Side-chain swaps in a nanobody against human deoxyribonuclease-1

The target was human deoxyribonuclease-1: LKIAAFNIQTFGETKMSNATLVSYIVQILSRYDIALVQEVRDSHLTAVGKLLDNLNQDAPDTYHYVVSEPLGRNSYKERYLFVYRPDQVSAVDSYYYDDGCEPCGNDTFNREPAIVRFFSRFTEVREFAIVPLHAAPGDAVAEIDALYDVYLDVQEKWGLEDVMLMGDFNAGCSYVRPSQWSSIRLWTSPTFQWLIPDSADTTATPTHCAYDRIVVAGMLLRGAVVPDSALPFNFQAAYGLSDQLAQAISDHYPVEVMLK

The starting nanobody, numbered sequentially along its chain, was: QWQLVESGGGLVQAGGSLRLSCTASGFIIEVYRMGWYRQTAGNEREWVALISRGGSTDYADSVKGRFTISRDNAKNTVYLQMNSLKPEDTAVYYCTAESGSGAMTANEYWGQGTPVTVSS

The two are predicted to dock like this:
């Protein structure tokens, strides 16, 4: 079972109107049994619909989807989109994290996790949750730390300890400084295994940063990870793309992992 | 390919009973929330009954106490037992499987429908 998180920069109707970019995005996403797509700016789901039509162009029901409402504190909103192969995996439940801070009453997340529970007969873990996050850059430390509380919430609501937390955490370079890692419970707790190291380059730009991460918890899920399978997919190198074309697709690479 | 196939519809006298069946192929109903909807001519589909993964049930007010939804996961089948039928229960009945349930927009799976006619 191959799983990825992909920040497709400004994914919307404009990007999806370019047939060349659509072709590459479909080729990238078609690698995966589950793909989380971030930065979806699609108020009427027109671009999402076009993506699914192209993913299913050879046969109906090759890919199914789960998509959040538009999320964000301000007028700039994004959706979390999951596309998945229904013959390999089922999306069986979902909810939004309740971002109420007891006792402070403040929202922690700009874009609260839209959590999906998956089932597959084709993995040793069988059932696991995916917790997505596209962290606000200025609040990355606080939002990544708060994923610890989201993990506890998933355990409380579903009785499920096998959890994958993934996405563009902005977890590197200037947004999370070396001295700040000690204040991030998701990092310091031995419950969690970080599969994408801080030495990775998850950007399709000259910058070398590990913004995009995959973090796993739970004995079955951690044991199901195929060794050395968690890495960025450098689609620029794989497809022989110019810098201009690669960055037109996205300024991020997908981060991927295989489960046995 | 994913399919839901309904059966058990037909003509019945008012006050009578029918049992609808819905058998899934290509996926396991055990992990899904299953439901029944119905549609009369010229109207939108209306919800009838729902059964959770864990077996908890819920019903539309118009059928509560008369209809019973159940599931047999071993047979990959969901049932609607319809008792004390009324002419207003005349409709095409659709089985559904709900993926990603309730909180988010997702694909929904529908059968082709089975017609039920309740004569006065």
């Amino acid at each position: 079972l191959k799983i990825a998180a992909f920040n497709i920069q400004t994914f919307g109707e404009t990007k999806m109107s370019n047939a060349t970019l659509v072709s590459y995005i479909v080729q990238i996403l078609s690698r995966y049994d589950i793909a989380l797509v971030q930065e979806v700016r699609d108020s009427h789901l027109t671009a999402v619909g076009k993506l699914l039509d192209n993913l299913n162009q050879d046969a109906p029901d090759t890919y199914h989807y789960v998509v959040s409402e538009p999320l964000g504190r301000n007028s700039y909103k994004e959706r979390y989109l999951f596309v998945y192969r229904p013959d390999q995996v089922s999306a069986v439940d979902s909810y939004y994290y309740d971002d109420g801070c007891e006792p402070c009453g403040n929202d922690t997340f700009n874009r609260e996790p839209a959590i999906v529970r998956f089932f597959s007969r084709f993995t040793e873990v069988r059932e696991f949750a995916i917790v997505p996050l596209h962290a606000a850059p200025g609040d990355a430390v606080a939002e990544i730390d708060a994923l610890y509380d989201v993990y506890l919430d998933v355990q409380e609501k579903w009785g499920l300890e096998d959890v994958m937390l993934m996405g563009d955490f902005n977890a590197g370079c200037s947004y999370v400084r070396p001295s700040q890692w000690s204040s991030i419970r998701l990092w310091t707790s031995p419950t969690f295994q970080w599969l994408i190291p801080d030495s990775a380059d998850t950007t399709a730009t000259p910058t070398h940063c590990a913004y995009d991460r995959i973090v796993v918890a739970g004995m079955l899920l951690r044991g199901a990870v195929v060794p050395d399978s968690a890495l960025p997919f450098n689609f620029q190198a794989a497809y022989g793309l110019s810098d201009q074309l690669a960055q037109a697709i996205s300024d991020h690479y997908p981060v991927e992992v295989m489960l046995k | 390919q994913w399919q839901l196939v309904e059966s058990g519809g037909g003509l019945v006298q008012a006050g009578g009973s029918l049992r609808l069946s819905c058998t899934a192929s290509g996926f396991i109903i055990e992990v899904y929330r299953m439901g029944w909807y119905r549609q009369t001519a010229g109207n939108e589909r209306e919800w009838v009954a729902l059964i959770s993964r864990g077996g908890s049930t819920d019903y539309a007010d118009s059928v509560k106490g008369r209809f019973t939804i159940s599931r047999d996961n071993a047979k990959n089948t969901v049932y609607l037992q319809m008792n004390s039928l009324k002419p207003e229960d005349t409709a095409v009945y659709y089985c559904t499987a709900e993926s990603g349930s309730g909180a988010m927009t997702a694909n929904e799976y529908w059968g082709q429908g089975t017609p039920v006619t309740v004569s006065s």

All structures and binding effects described here were computed, and none were measured.

The first trial, Met104→Leu in the binder's CDR3, was predicted to bind worse and was dropped, leaving the starting design as the reference. Met104 had lain against target residues Val66, Val67, Ser68, Ser94, Tyr95, Tyr96, Ala114 and Val116. The variant could not be placed reliably, but branched leucine may have fitted this largely hydrophobic site less well than long, flexible methionine.

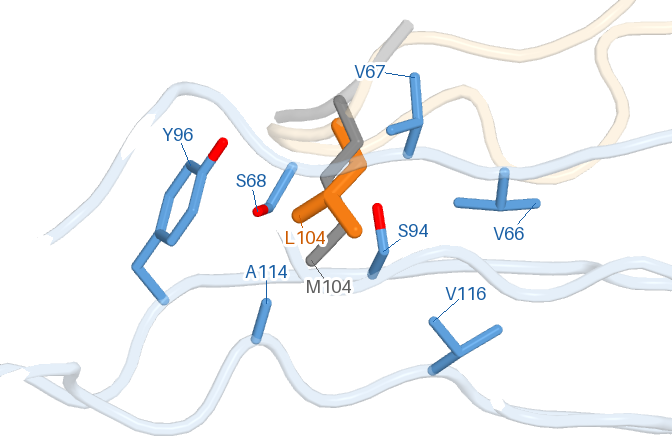
Met104→Leu, with the old side chain gray, the new one orange and target residues, including Val66, Tyr96 and Ala114, blue. The close-ups each come from a single predicted structure, whose polar contacts are dashed; the description keeps to bonds found in a majority of the models.

With Val31→Asp in CDR1, the binder was predicted to underperform the reference. Valine had rested on the target's Val92 and Phe119. No dependable pose emerged for the variant, although a charge would plausibly be costly beside these nonpolar side chains.

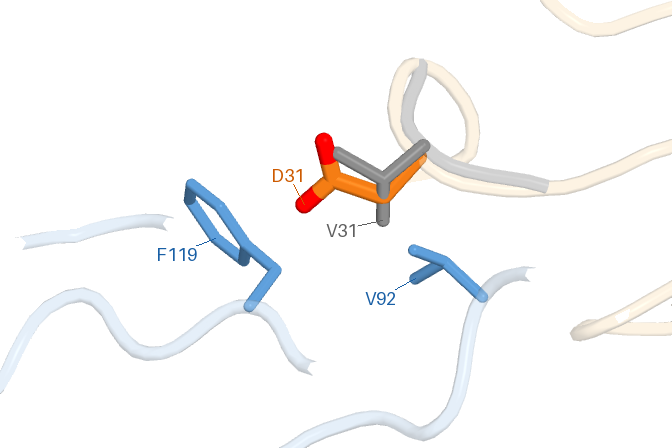
Val31→Asp, laid onto the reference pose beside target Val92 and Phe119.

Thr105→Trp in CDR3 made for a worse predicted binder. Threonine had touched the target's Tyr65 and Val67 while hydrogen bonding to Val67, backbone to backbone. The variant's position was uncertain, but the bulky indole may have hindered that close approach.

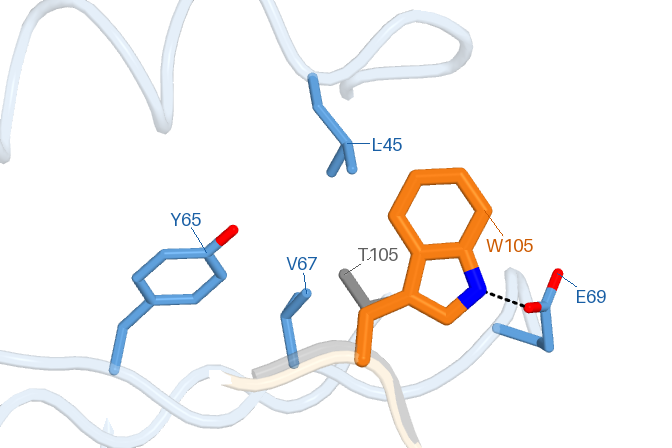
Thr105→Trp beside target Leu45, Tyr65, Val67 and Glu69.

Thr105→Val also left the binder weaker in prediction. Valine is close to threonine in size and shape but lacks its hydroxyl, suggesting that polarity mattered beside target Tyr65 and Val67. Without a trustworthy pose, the hydroxyl's role remained unresolved.

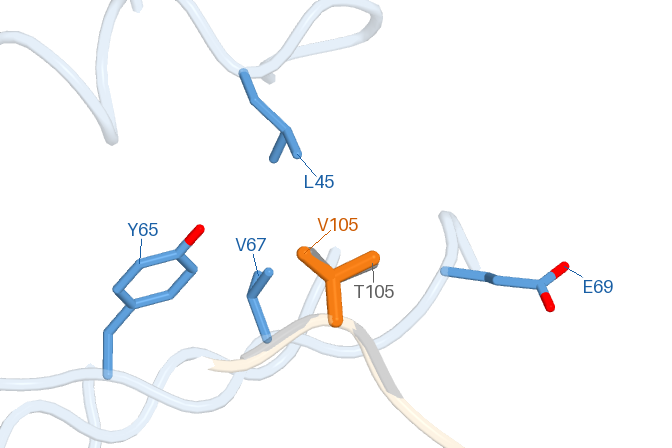
Thr105→Val beside target Leu45, Tyr65, Val67 and Glu69.

Predicted binding was impaired by Asn107→Leu in CDR3. Asparagine had lain against the target's His64 and Tyr65 and hydrogen bonded to the Tyr65 backbone. The variant's contacts could not be established, but a leucine side chain cannot supply such a bond.

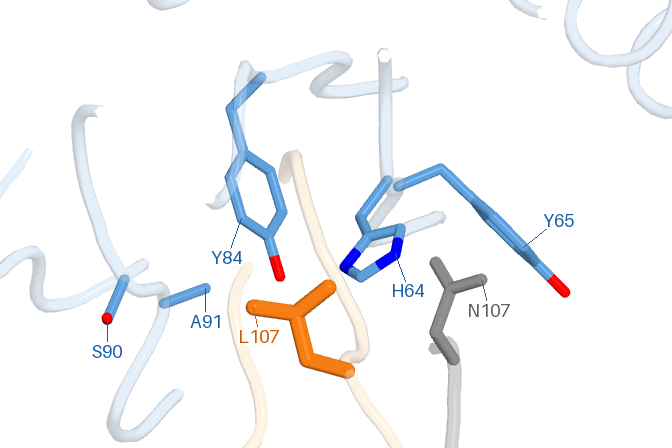
Asn107→Leu, laid onto the reference pose near target His64 and Tyr65.

The Val31→Ile variant was expected to bind worse and was discarded. Isoleucine preserved the hydrophobic character with which valine had met target Val92 and Phe119, yet gave no reliable placement. Hydrophobicity alone was apparently insufficient here.

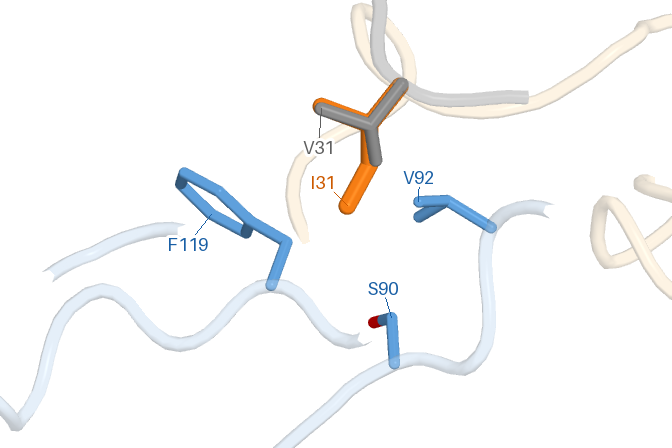
Val31→Ile beside target Ser90, Val92 and Phe119.

With Val31→Leu, the binder was predicted to perform like the reference, which was retained. Leucine contacted target Ser90 in place of Val92 and Phe119. The binder's Tyr109 gained packing and a hydrogen bond with target Asp61, while its Tyr32 lost packing against target Ser90 and its Ser99 lost a bond to target Tyr84. These changes may have offset one another.

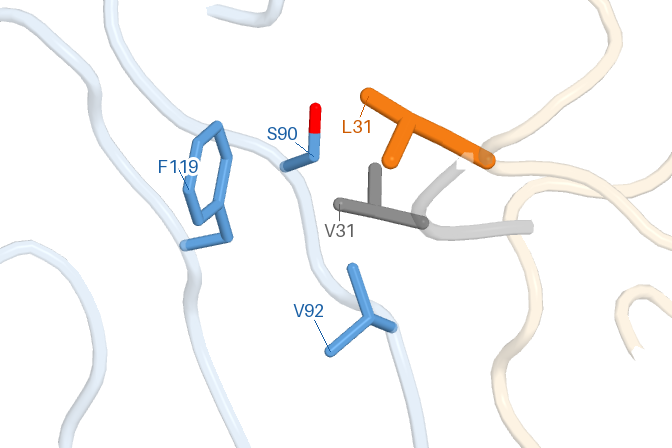
Val31→Leu beside target Ser90, Val92 and Phe119.

Ser99→Met in CDR3 made for a far better predicted binder, which became the reference. Serine had hydrogen bonded to the target's Tyr84 and Ala91 backbone, whereas methionine spread across Val66, Ala91, Val92 and Asp93. Nearby, the binder's Gly100 moved its backbone bond from target Ala91 to Val92, its Ser101 gained hydrogen bonds to target Asp93 and Ser94, and its Ala103 eased off target Tyr96. The gain probably reflected both nonpolar burial and a better fit of the loop along the target strand.

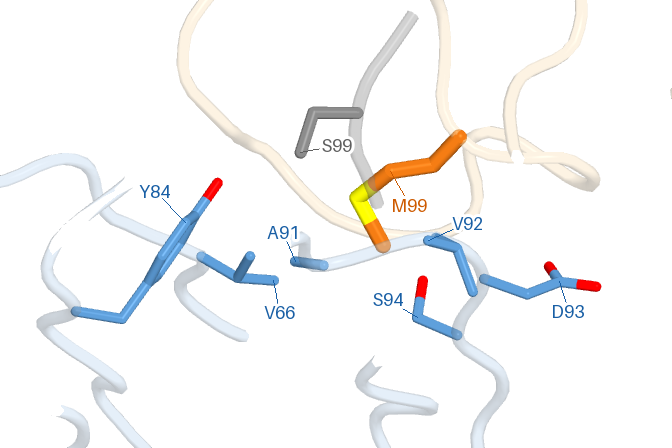
Ser99→Met among target Val66, Tyr84 and Ala91 to Ser94.

Val31→Met left the binder far weaker in prediction than this new reference. Methionine touched target Val92 and Phe119 just as valine had, although the binder's Tyr109 lost a hydrogen bond to target Tyr84. The contacts did not readily explain so large a decline.

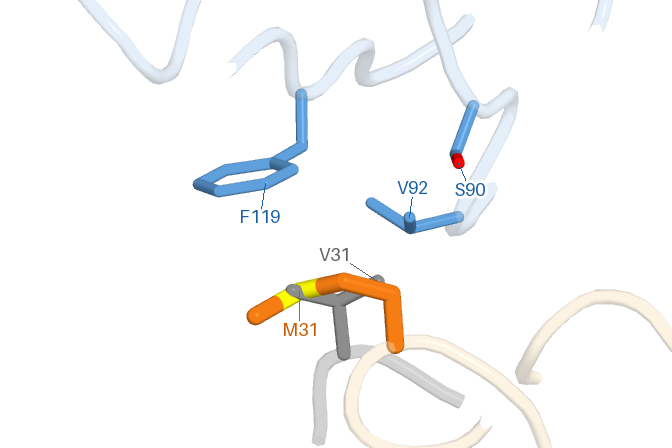
Val31→Met beside target Ser90, Val92 and Phe119.

Modelled binding was impaired by Ala103→Leu in CDR3. Alanine had only grazed target Ser94, Tyr95 and Tyr96. Leucine settled against Tyr95, and the binder's Met104 gained contact with that residue while losing target Val67. The added bulk may have disturbed a well-seated neighbour.

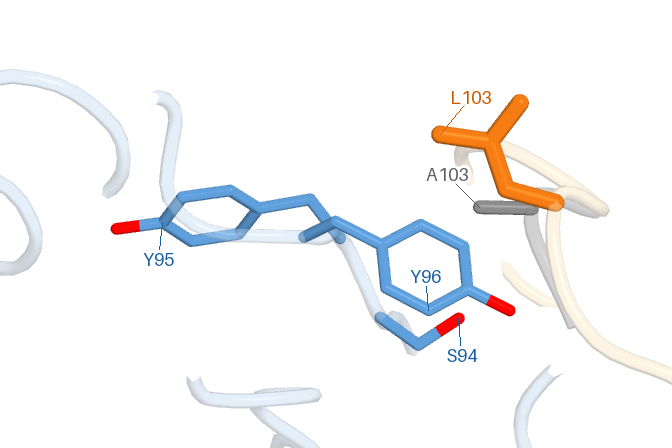
Ala103→Leu beside target Ser94, Tyr95 and Tyr96.

The Ser101→Arg variant, altered in CDR3, was predicted to bind worse and was set aside. Serine had hydrogen bonded to target Asp93 and the Ser94 backbone. Arginine scarcely met Asp93 despite their opposite charges, and the binder's Gly100 lost its backbone bond to target Val92. A small hydroxyl-bearing residue seemed better suited to this close pairing.

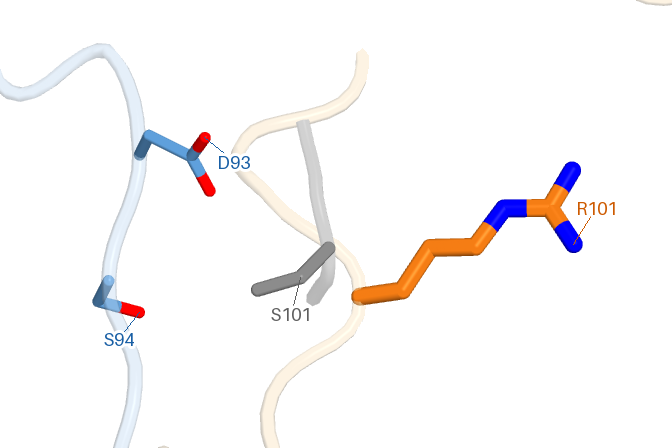
Ser101→Arg beside target Asp93 and Ser94.

When Asn107→Leu was assessed again, now alongside Met99, the binder was predicted to fall far below the reference. Leucine kept contact with target His64 but lost asparagine's packing against Tyr65 and its side-chain and main-chain hydrogen bonds to that residue's backbone. The amide therefore appeared to anchor this end of CDR3.

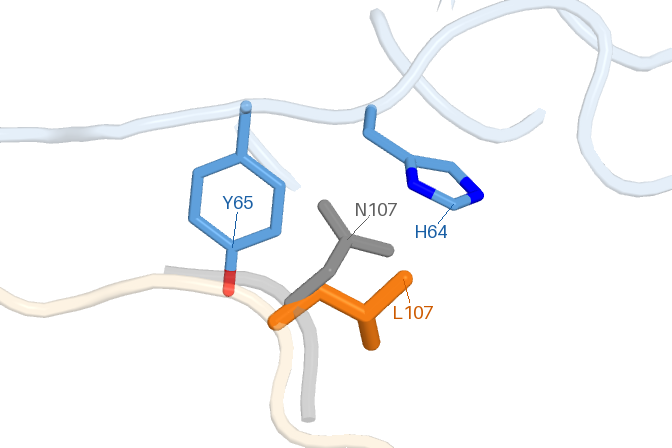
Asn107→Leu beside target His64 and Tyr65.

Gly100→Gln in CDR3 made for a better predicted binder and joined Met99 in the reference. Glutamine preserved glycine's backbone bond to target Val92 and added packing against Asp93. Its side chain probably enlarged the interface without upsetting the main-chain pairing.

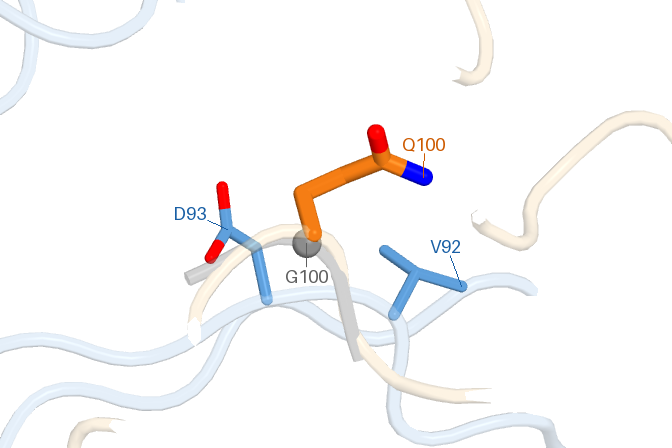
Gly100→Gln beside target Val92 and Asp93.

Ile28→Val in CDR1 left an equally good binder by prediction, and the reference kept isoleucine. Both side chains only brushed target Phe119 and Arg121, so removing a methyl group presumably cost little.

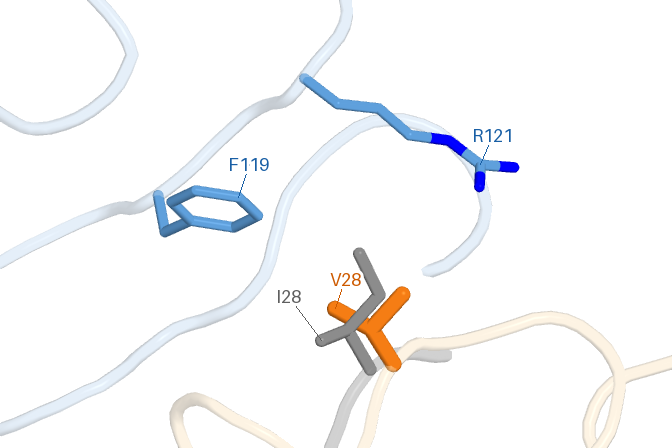
Ile28→Val beside target Phe119 and Arg121.

Computed binding was greatly impaired by Met99→Thr. Where methionine had covered target Val66, Ala91, Val92 and Asp93, threonine hardly reached Ala91 and Val92. The binder's Gln100 and Ser101 lost their bonds to the target backbone at Val92 and Ser94, respectively, although its Ala103 regained target Tyr96. Like serine, threonine was probably too short and polar to fill the site and support the loop.

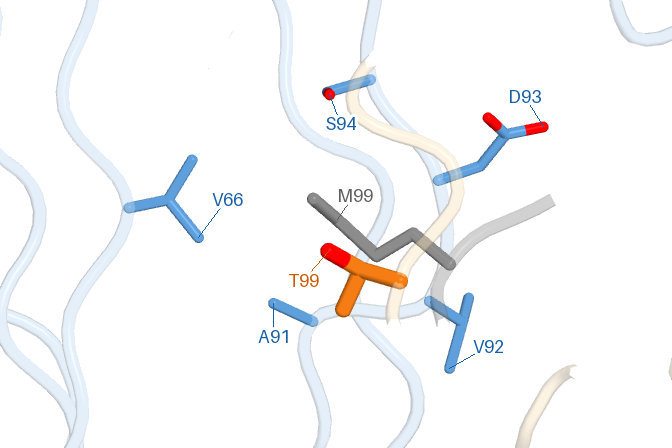
Met99→Thr among target Val66 and Ala91 to Ser94.

The Tyr32→Leu variant, altered in CDR1, was predicted to bind better and was kept as the reference. Tyrosine had packed against and hydrogen bonded to target Ser90, whereas leucine merely skimmed Ser90, Ala91 and Val92. Elsewhere, the binder's Trp2, Ile28 and Tyr109 gained packing against target Asp61, Arg121 and Pro86, respectively, while Tyr109 lost hydrogen bonds to target His64 and Tyr84. Removing the ring may have let the surrounding surfaces settle closer together.

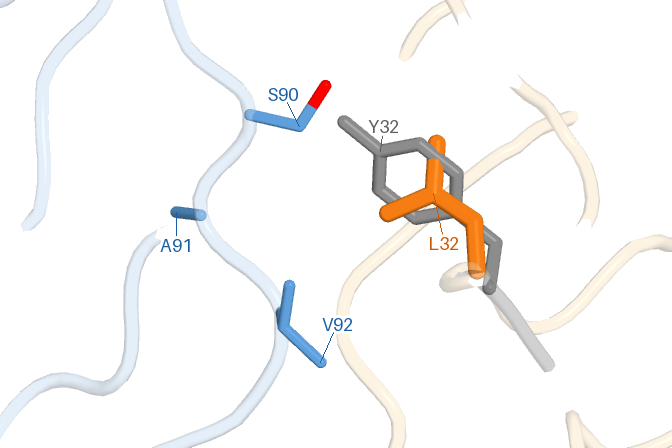
Tyr32→Leu beside target Ser90, Ala91 and Val92.

The best design combined Ser99→Met, Gly100→Gln and Tyr32→Leu. It had a confidently modelled interface and was predicted to bind far better than the starting nanobody. Its sequence was: QWQLVESGGGLVQAGGSLRLSCTASGFIIEVLRMGWYRQTAGNEREWVALISRGGSTDYADSVKGRFTISRDNAKNTVYLQMNSLKPEDTAVYYCTAEMQSGAMTANEYWGQGTPVTVSS

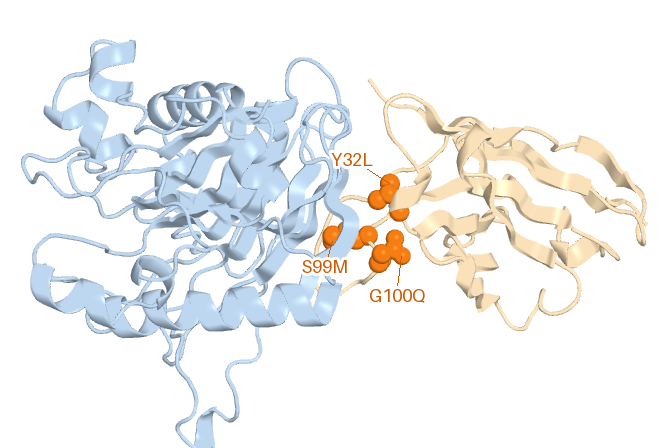
The final complex, with the target pale blue, the binder pale orange and the side chains that differ from the start as orange spheres.

Overall, the predictions favored a binder whose CDR3 hydrogen bonded to the target backbone along Tyr65 to Val67 and Val92 to Ser94 while covering the adjacent nonpolar surface. Long, flexible methionines at binder positions 99 and 104 supplied much of that packing. Gln100 added contact without breaking the backbone pairing, and the compact polar residues Ser101, Thr105 and Asn107 bonded to the strands. In CDR1, the models preferred leucine to tyrosine at 32, accepted valine or leucine at 31, and tolerated isoleucine or valine at 28. They disfavored short polar residues at 99, arginine at 101, leucine at 103, 104 or 107, tryptophan or valine at 105, and aspartate, isoleucine or methionine at 31.